Student: The target is a DUF2513 domain-containing protein from Lactobacillaceae. Its site mixes greasy side chains with acids and amides, spread over strands and loops. How does a binder cover the nonpolar parts without stranding polar groups away from water? We begin with a 92-residue minibinder.

Target sequence: MEFNKNVVRILLINIENKQLSDDFLNVLTAKNVHDNIQESLEYVEYYLHILSEGGFIDLIENGEIFINRLTYKGQSLLDNIRNQQVWDTVLAKTSKLNSVSLDVISITAENVVLELIDI

Starting binder: SPEDLREVADILRQLKAMQQYAKENGILTRRSRRLARRIQDLAFELARRLRRPGDPRVAEIRAEIQRLFEELMRAAEEARRERARTGGPVPD

Computed backbone of the complex, before any changes:
């Protein structure tokens, strides 16, 4: 399966929005994130597990996935990639590879940000 | 363990149901949201600590979660009484 970089970004944005919303009334679940995305529940769950195993989000699973928050690492990644110029540059730098890891995406985003600051 | 994660998941399901009830009945308040966030944080901490046999803070966390649920129930009842007295949803 080709790694979907945009889904990772969307999931991080959605999780942050839910954890900061005054209207956040329910414990956040995979179904909550699925209800706001056109992808299948299984597709979303796959990426939630990748994010959790990478240390970007905090979750548990028993019958369904419950999501606590972005971790410090997850928030740090999101802070870099929410900027559209940074994200477009990350996509361009990684577009020549069929698939790149989440850690490579994270390092690439940091480097892009550092380049922009020097300018 | 599966039983330990079931305990935490059941806490989160109960919390979700209570918050949905509050929303549907117009009694969701800033206090009730704050209490719910504290219960959720403790539930996830409980899950982490249950991985260690005999962790001494497990009993404290369970007790605090129960205290917060009681406080959340009381906050909901207070909000319901205020709504009945004023005829409208309770403000945050």

Tutor: We can ask that of each candidate by comparing it with the reference, meaning the best design so far. The structures are computed, and every verdict rests on predicted interface scores, not on measured affinity.

At the start, the binder's first helix lies across the target's Ile60 and Phe66, both in strands, and reaches its loop residues Leu25, Val27, Asn62 and Glu64. The second helix meets the target from Asp58 to Ile60 and from Phe66 to Arg69.

Student: The first candidate makes two changes in the first helix, A9S and K23M. How does it fare?

Tutor: It scores below the reference. The binder's Ala9 rests against the target's Asn62 and Phe66, and serine keeps both contacts while adding a hydrogen bond to Asn62. The binder's Lys23 lies against target Leu25, whereas methionine finds no lasting partner. Binder Lys16 also picks up target Thr29. Neither change can be blamed alone, but a new hydrogen bond evidently does not guarantee a gain, perhaps because both partners must first give up water.

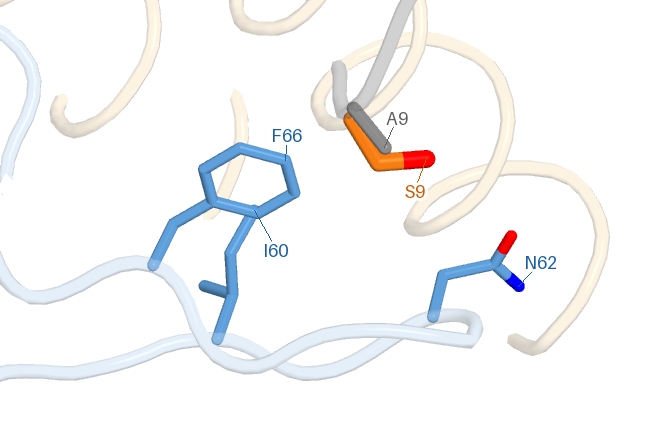
A9S beside target Ile60, Asn62 and Phe66, with the old side chain in gray, the new one in orange and the target's residues in blue. Throughout, dashed lines are the polar contacts of just the one model drawn; the text counts only contacts that most of the models share.

Student: What about Q20M, in the same helix?

Tutor: The modelled interaction is essentially unchanged, so the reference stays. Binder Gln20 has no stable contact with the target, and methionine only grazes the target's Leu25 and Asn26. A nonpolar side chain usually pays off when it is buried, and this one probably covers too little surface to matter.

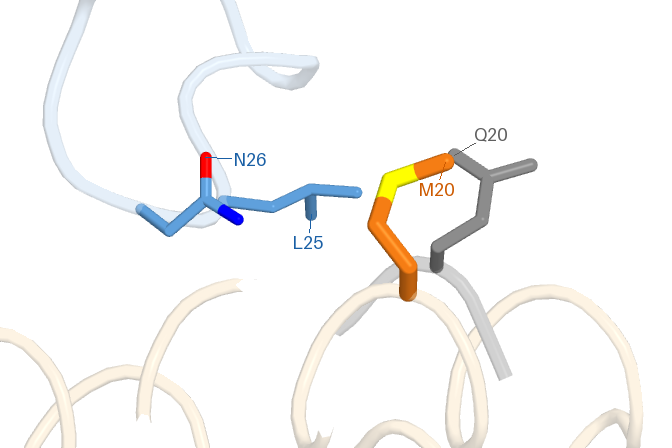
Q20M with target Leu25 and Asn26.

Student: And R13L, also in the first helix?

Tutor: That scores far below the reference. The binder's Arg13 hydrogen-bonds to the backbone of target Asn62, forms a salt bridge with Glu64 and leans on Phe66. Arginine suits such a spot because its long stem can lie on a ring while its charged tip reaches nearby oxygens. Leucine keeps only the Phe66 contact. Elsewhere, binder Leu5 gains target Asn62 and binder Leu15 loses target Val27. The missing polar bonds are the likeliest cause of the drop.

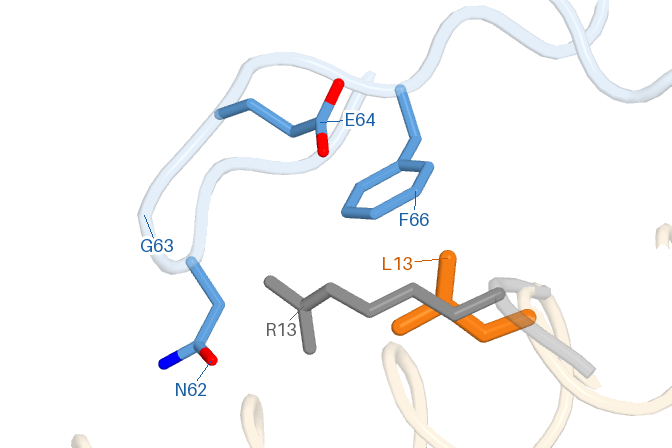
R13L with target Asn62, Gly63, Glu64 and Phe66.

Student: K23E reverses a charge. What follows?

Tutor: It comes out about level with the reference and is not kept. Where the lysine lies against target Leu25, glutamate just brushes target Asp23. Binder Lys16 gains a salt bridge to target Glu64, while binder Gln40 loses its hydrogen bond to target Asn68. These shifts may cancel, or the Leu25 contact may simply be worth little.

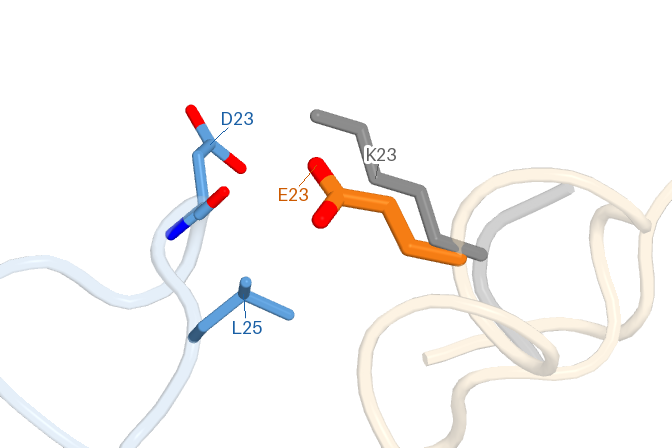
K23E with target Asp23 and Leu25.

Student: How does R13Q compare?

Tutor: The modelled interaction gets weaker. Glutamine can donate hydrogen bonds, but it is shorter than arginine and uncharged. It only skims the target's Glu64 and Phe66, with neither the salt bridge nor the bond to the Asn62 backbone. Binder Lys16 gains target Thr29, which does not make up the difference. I infer that position 13 needs reach and positive charge as well as polarity.

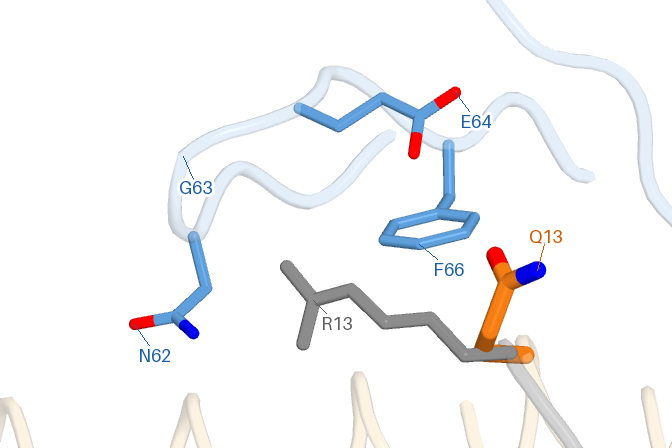
R13Q with target Asn62, Gly63, Glu64 and Phe66.

Student: In the second helix, what do Q40P and R48L do together?

Tutor: This candidate scores above the reference and replaces it, so both changes carry forward. Binder Gln40 gives up its hydrogen bond to target Asn68, and the proline settles against target Asn26. Binder Arg48 gives up a salt bridge with target Asp58, and the leucine makes no persistent contact. Meanwhile, binder Arg13 adds another hydrogen bond to target Asn62, and binder Arg33 bonds to the backbone of target Phe24.

Proline often bends a helix, so it might reposition this one against the target's loop. That is conjecture, and since the changes arrive together, neither can take the credit.

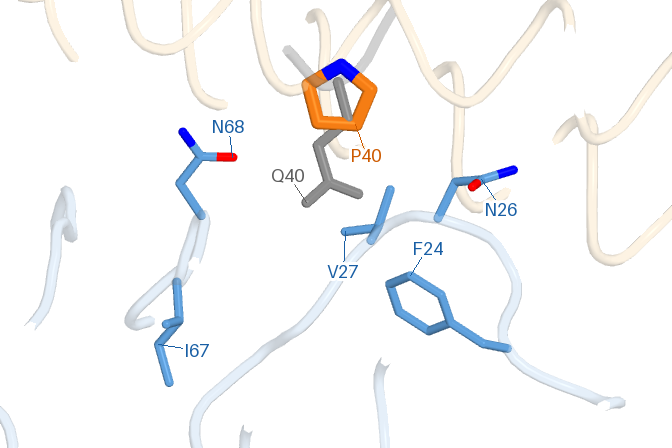
Q40P with target Phe24, Asn26, Val27, Ile67 and Asn68.

Student: What happens with L12F in the first helix and A36H in the second?

Tutor: The pair scores far below the new reference. Beforehand, binder Leu12 sits against target Phe66 and binder Ala36 lightly meets target Asn26. Afterwards the binder cannot be placed reliably, so there are no new contacts to interpret. Both replacements are bulkier, which makes crowding plausible, but either or both could be responsible.

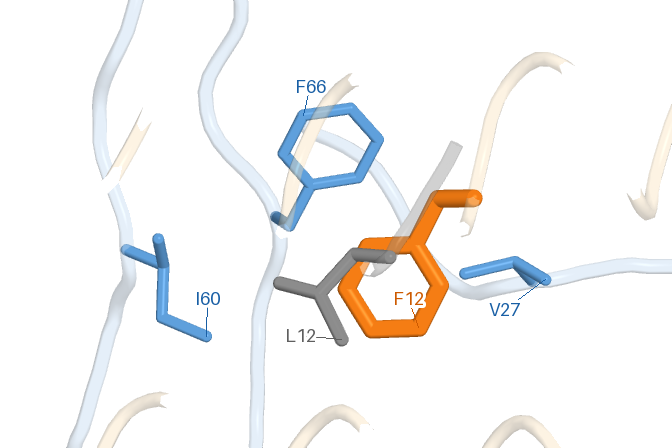
L12F with target Val27, Ile60 and Phe66.

Student: And R13L combined with P40L?

Tutor: The modelled interaction gets much weaker, and no trustworthy arrangement of the complex emerges. In the reference, binder Arg13 engages the target's Asn62, Glu64 and Phe66, and binder Pro40 touches its Asn26. R13L is already very costly by itself in the starting design, so this says little about leucine at position 40.

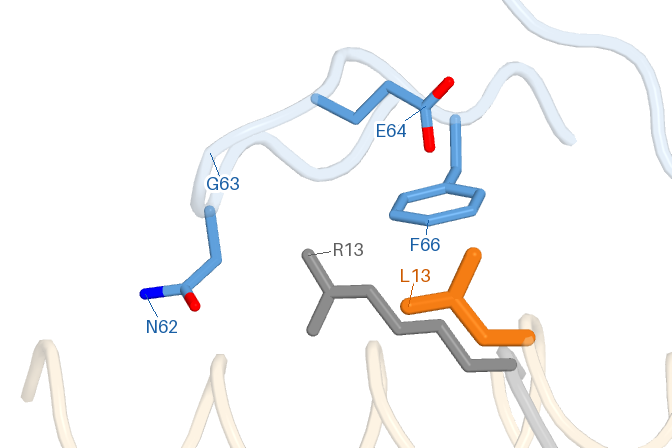
R13L with target Asn62, Gly63, Glu64 and Phe66.

Student: D41E lengthens an acidic side chain in the second helix by one carbon. What is the result?

Tutor: The modelled interaction gets stronger, and D41E joins Q40P and R48L in the reference. Binder Asp41 forms a salt bridge with target Arg69, while glutamate has no consistent partner on the target, so the contacts do not explain the gain. Glutamate generally suits a helix better than aspartate does, which might help next to a proline, but that is only an inference.

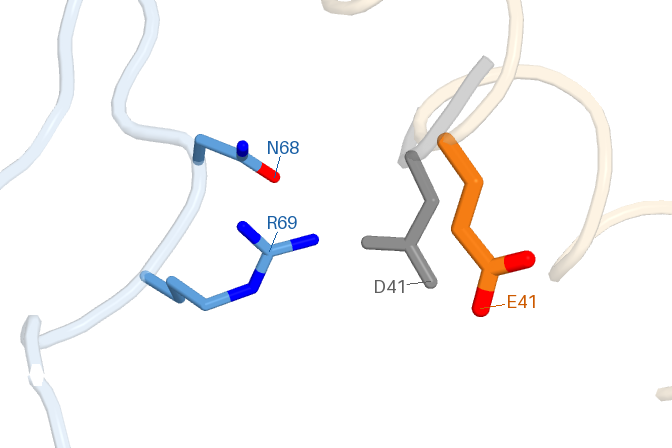
D41E with target Asn68 and Arg69.

Student: Back in the first helix, how does K23I do?

Tutor: It scores below the reference. Isoleucine contacts target Leu25 just as lysine does. Elsewhere, binder Arg37 gains a salt bridge with target Asp22, and binder Arg6 loses touch with target Asn62. Those contacts offer no clear cause. Since glutamate is tolerated here, while the isoleucine and methionine candidates both fall behind, the position may prefer a charged, water-friendly side chain, although methionine comes with a second change.

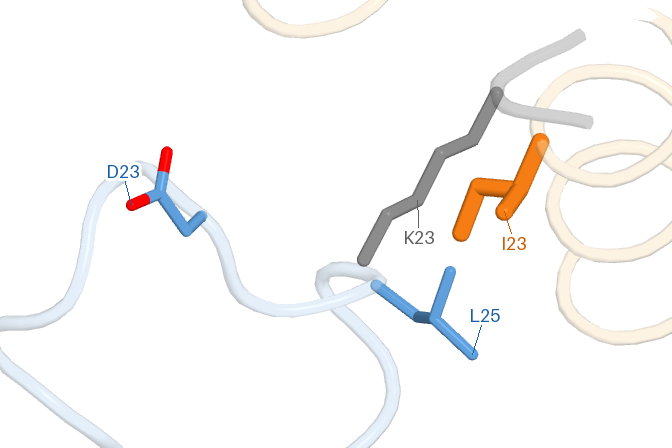
K23I with target Asp23 and Leu25.

Student: What of R33L with F44Y, both in the second helix?

Tutor: Together they make the modelled interaction far weaker. Binder Arg33 hydrogen-bonds to the backbone of target Asp22 and Phe24, and its own backbone bonds to target Asn26. Leucine replaces all this with a nonpolar contact to Phe24.

Binder Phe44 nestles among the target's Leu59, Ile60, Phe66, Ile67 and Asn68. Tyrosine hydrogen-bonds to target Asp58 and keeps Ile60 and Asn68, but leaves the others, so its hydroxyl may draw the ring out of place. Binder Lys23 also shifts from target Leu25 to Phe24, and binder Pro40 loses target Asn26. Either change could account for the loss.

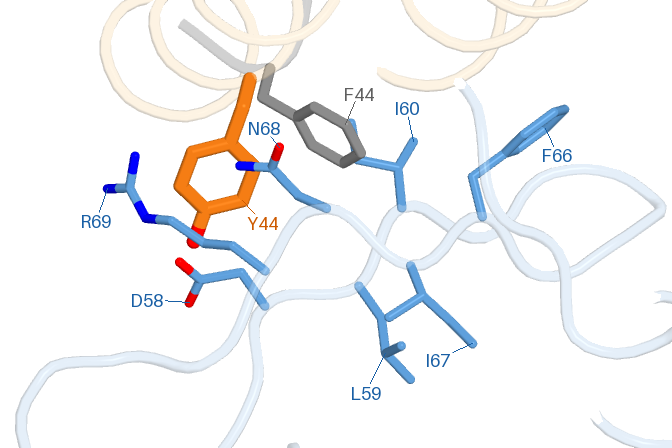
F44Y with target Asp58, Leu59, Ile60, Phe66, Ile67, Asn68 and Arg69.

Student: Where does the candidate with K23P and F44H land?

Tutor: Far below the reference. Its position on the target is too uncertain to show what replaces the contact of binder Lys23 with target Leu25, or of binder Phe44 with the strands. Histidine is smaller and more polar than phenylalanine, and proline may disturb the first helix, but their effects cannot be separated.

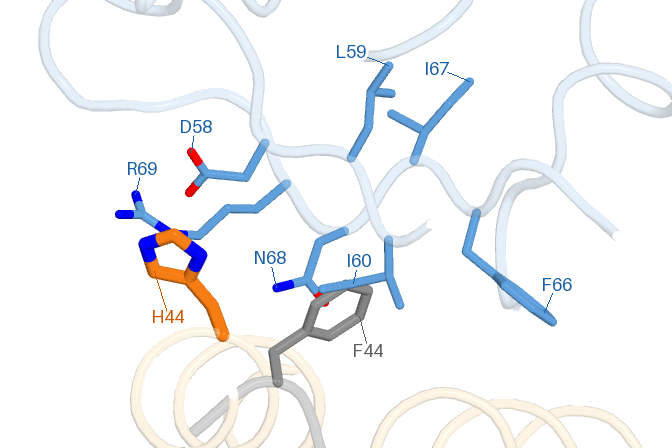
F44H with target Asp58, Leu59, Ile60, Phe66, Ile67, Asn68 and Arg69.

Student: What does L15P do?

Tutor: It greatly weakens the modelled interaction. Binder Leu15, in the middle of the first helix, rests on target Val27, and proline holds no such contact. The binder's Lys16 also loses Val27 and its Lys23 loses target Leu25. Binder Pro40 moves from target Asn26 to Val27, while binder Leu12 and Arg33 gain contacts with target Ile60 and Phe24, respectively. Such widespread rearrangement suggests a distorted helix, since proline lacks the backbone hydrogen that helical bonding uses.

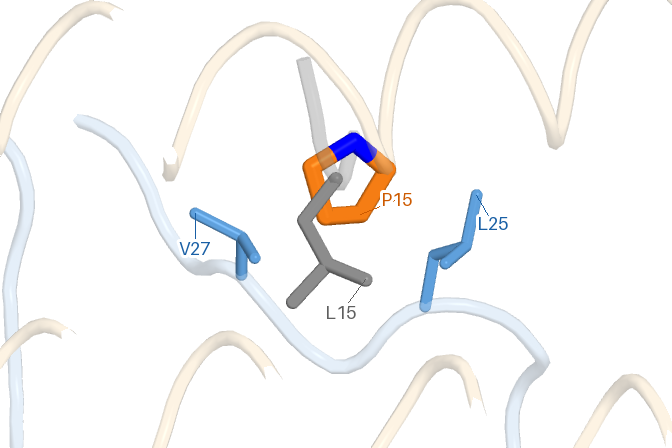
L15P with target Leu25 and Val27.

Student: And P2L with L5A, near the binder's amino terminus?

Tutor: They score about the same as the reference, which stays in place. Position 2 only brushes target Asn62, whether it is proline or leucine. Binder Leu5 lies on target Ile60, and alanine makes just glancing contact with Ile60, Glu61 and Asn62. This end of the helix seems to contribute little.

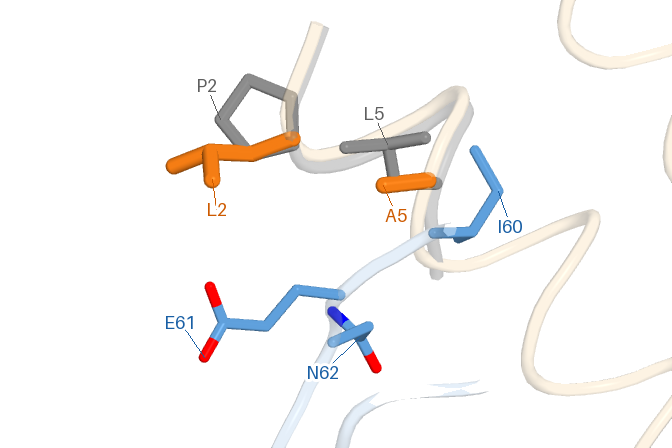
L5A and P2L with target Ile60, Glu61 and Asn62.

Student: How about L5E with R13L?

Tutor: That candidate scores far below the reference. Glutamate at binder position 5 still lies against target Ile60. Leucine at 13 keeps target Phe66 but loses the hydrogen bonds to Asn62 and the salt bridge to Glu64. An acid on a greasy residue may add a penalty, though R13L alone could explain a drop this large.

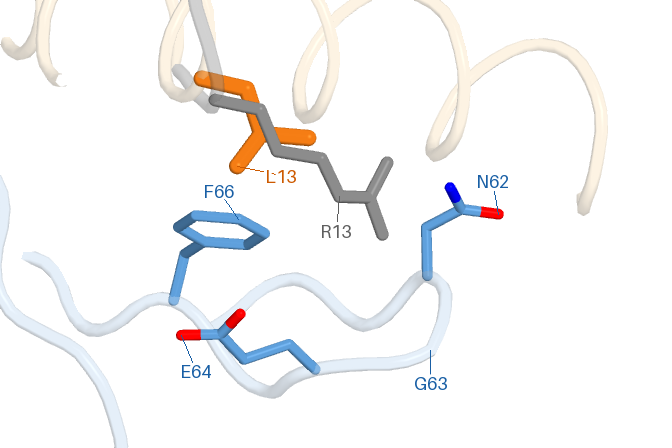
R13L with target Asn62, Gly63, Glu64 and Phe66.

Student: What is the outcome for F44K?

Tutor: The modelled interaction becomes much weaker. Binder Phe44 covers the target's strands around Ile60 and Phe66, and with lysine there is no dependable placement to inspect. This change stands alone, so it shows directly that the position matters. A flexible, charged chain is probably a poor substitute for a flat ring on that largely nonpolar patch.

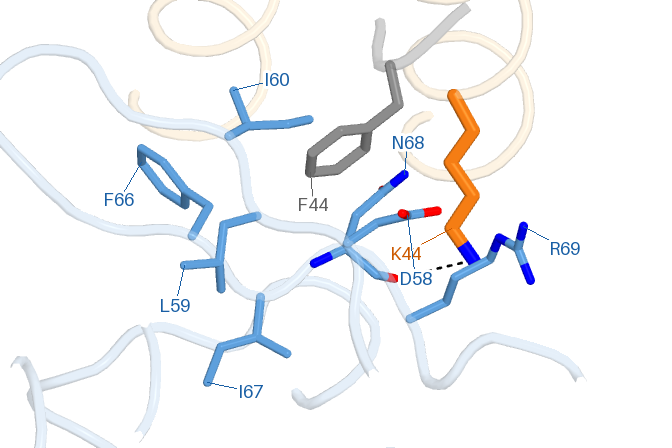
F44K with target Asp58, Leu59, Ile60, Phe66, Ile67, Asn68 and Arg69.

Student: Which design comes out best overall?

Tutor: The one carrying Q40P, D41E and R48L. It scores above the start, and its interface is predicted with confidence.

Final binder: SPEDLREVADILRQLKAMQQYAKENGILTRRSRRLARRIPELAFELALRLRRPGDPRVAEIRAEIQRLFEELMRAAEEARRERARTGGPVPD

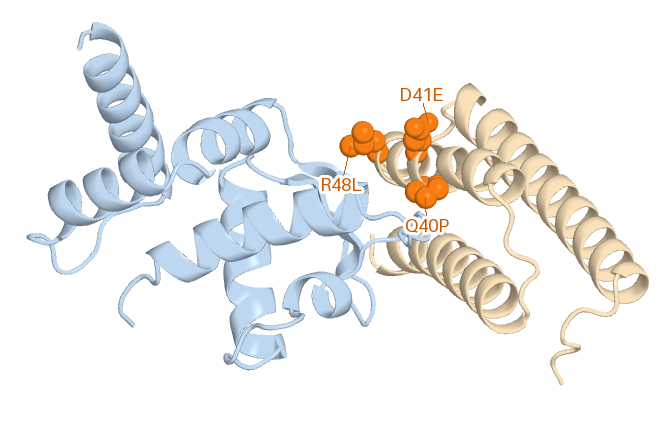
The whole final complex, with the target in pale blue, the binder in pale orange and the side chains that differ from the start as orange spheres.

Student: So what does this target want from a binder?

Tutor: The predictions favor arginine at binder position 13, bonding to the target's Asn62 and Glu64 while lying on Phe66, and phenylalanine at 44, covering the strands. Around them, the binder's nonpolar Val8, Ala9, Leu12 and Leu15 meet the target's Ile60, Phe66 and Val27. Binder Arg33 supplies hydrogen bonds to the target's loop backbone, though its worth is not isolated. The predictions also favor glutamate at 41 and the pairing of Pro40 with Leu48, even at the cost of salt bridges.

Binder positions 2, 5 and 20 appear more forgiving. The predictions argue against leucine or glutamine at 13, lysine at 44, proline at 15 and isoleucine at 23. Less certainly, because the evidence comes from paired changes, they also discourage more polar rings at 44 and extra bulk at 12 and 36.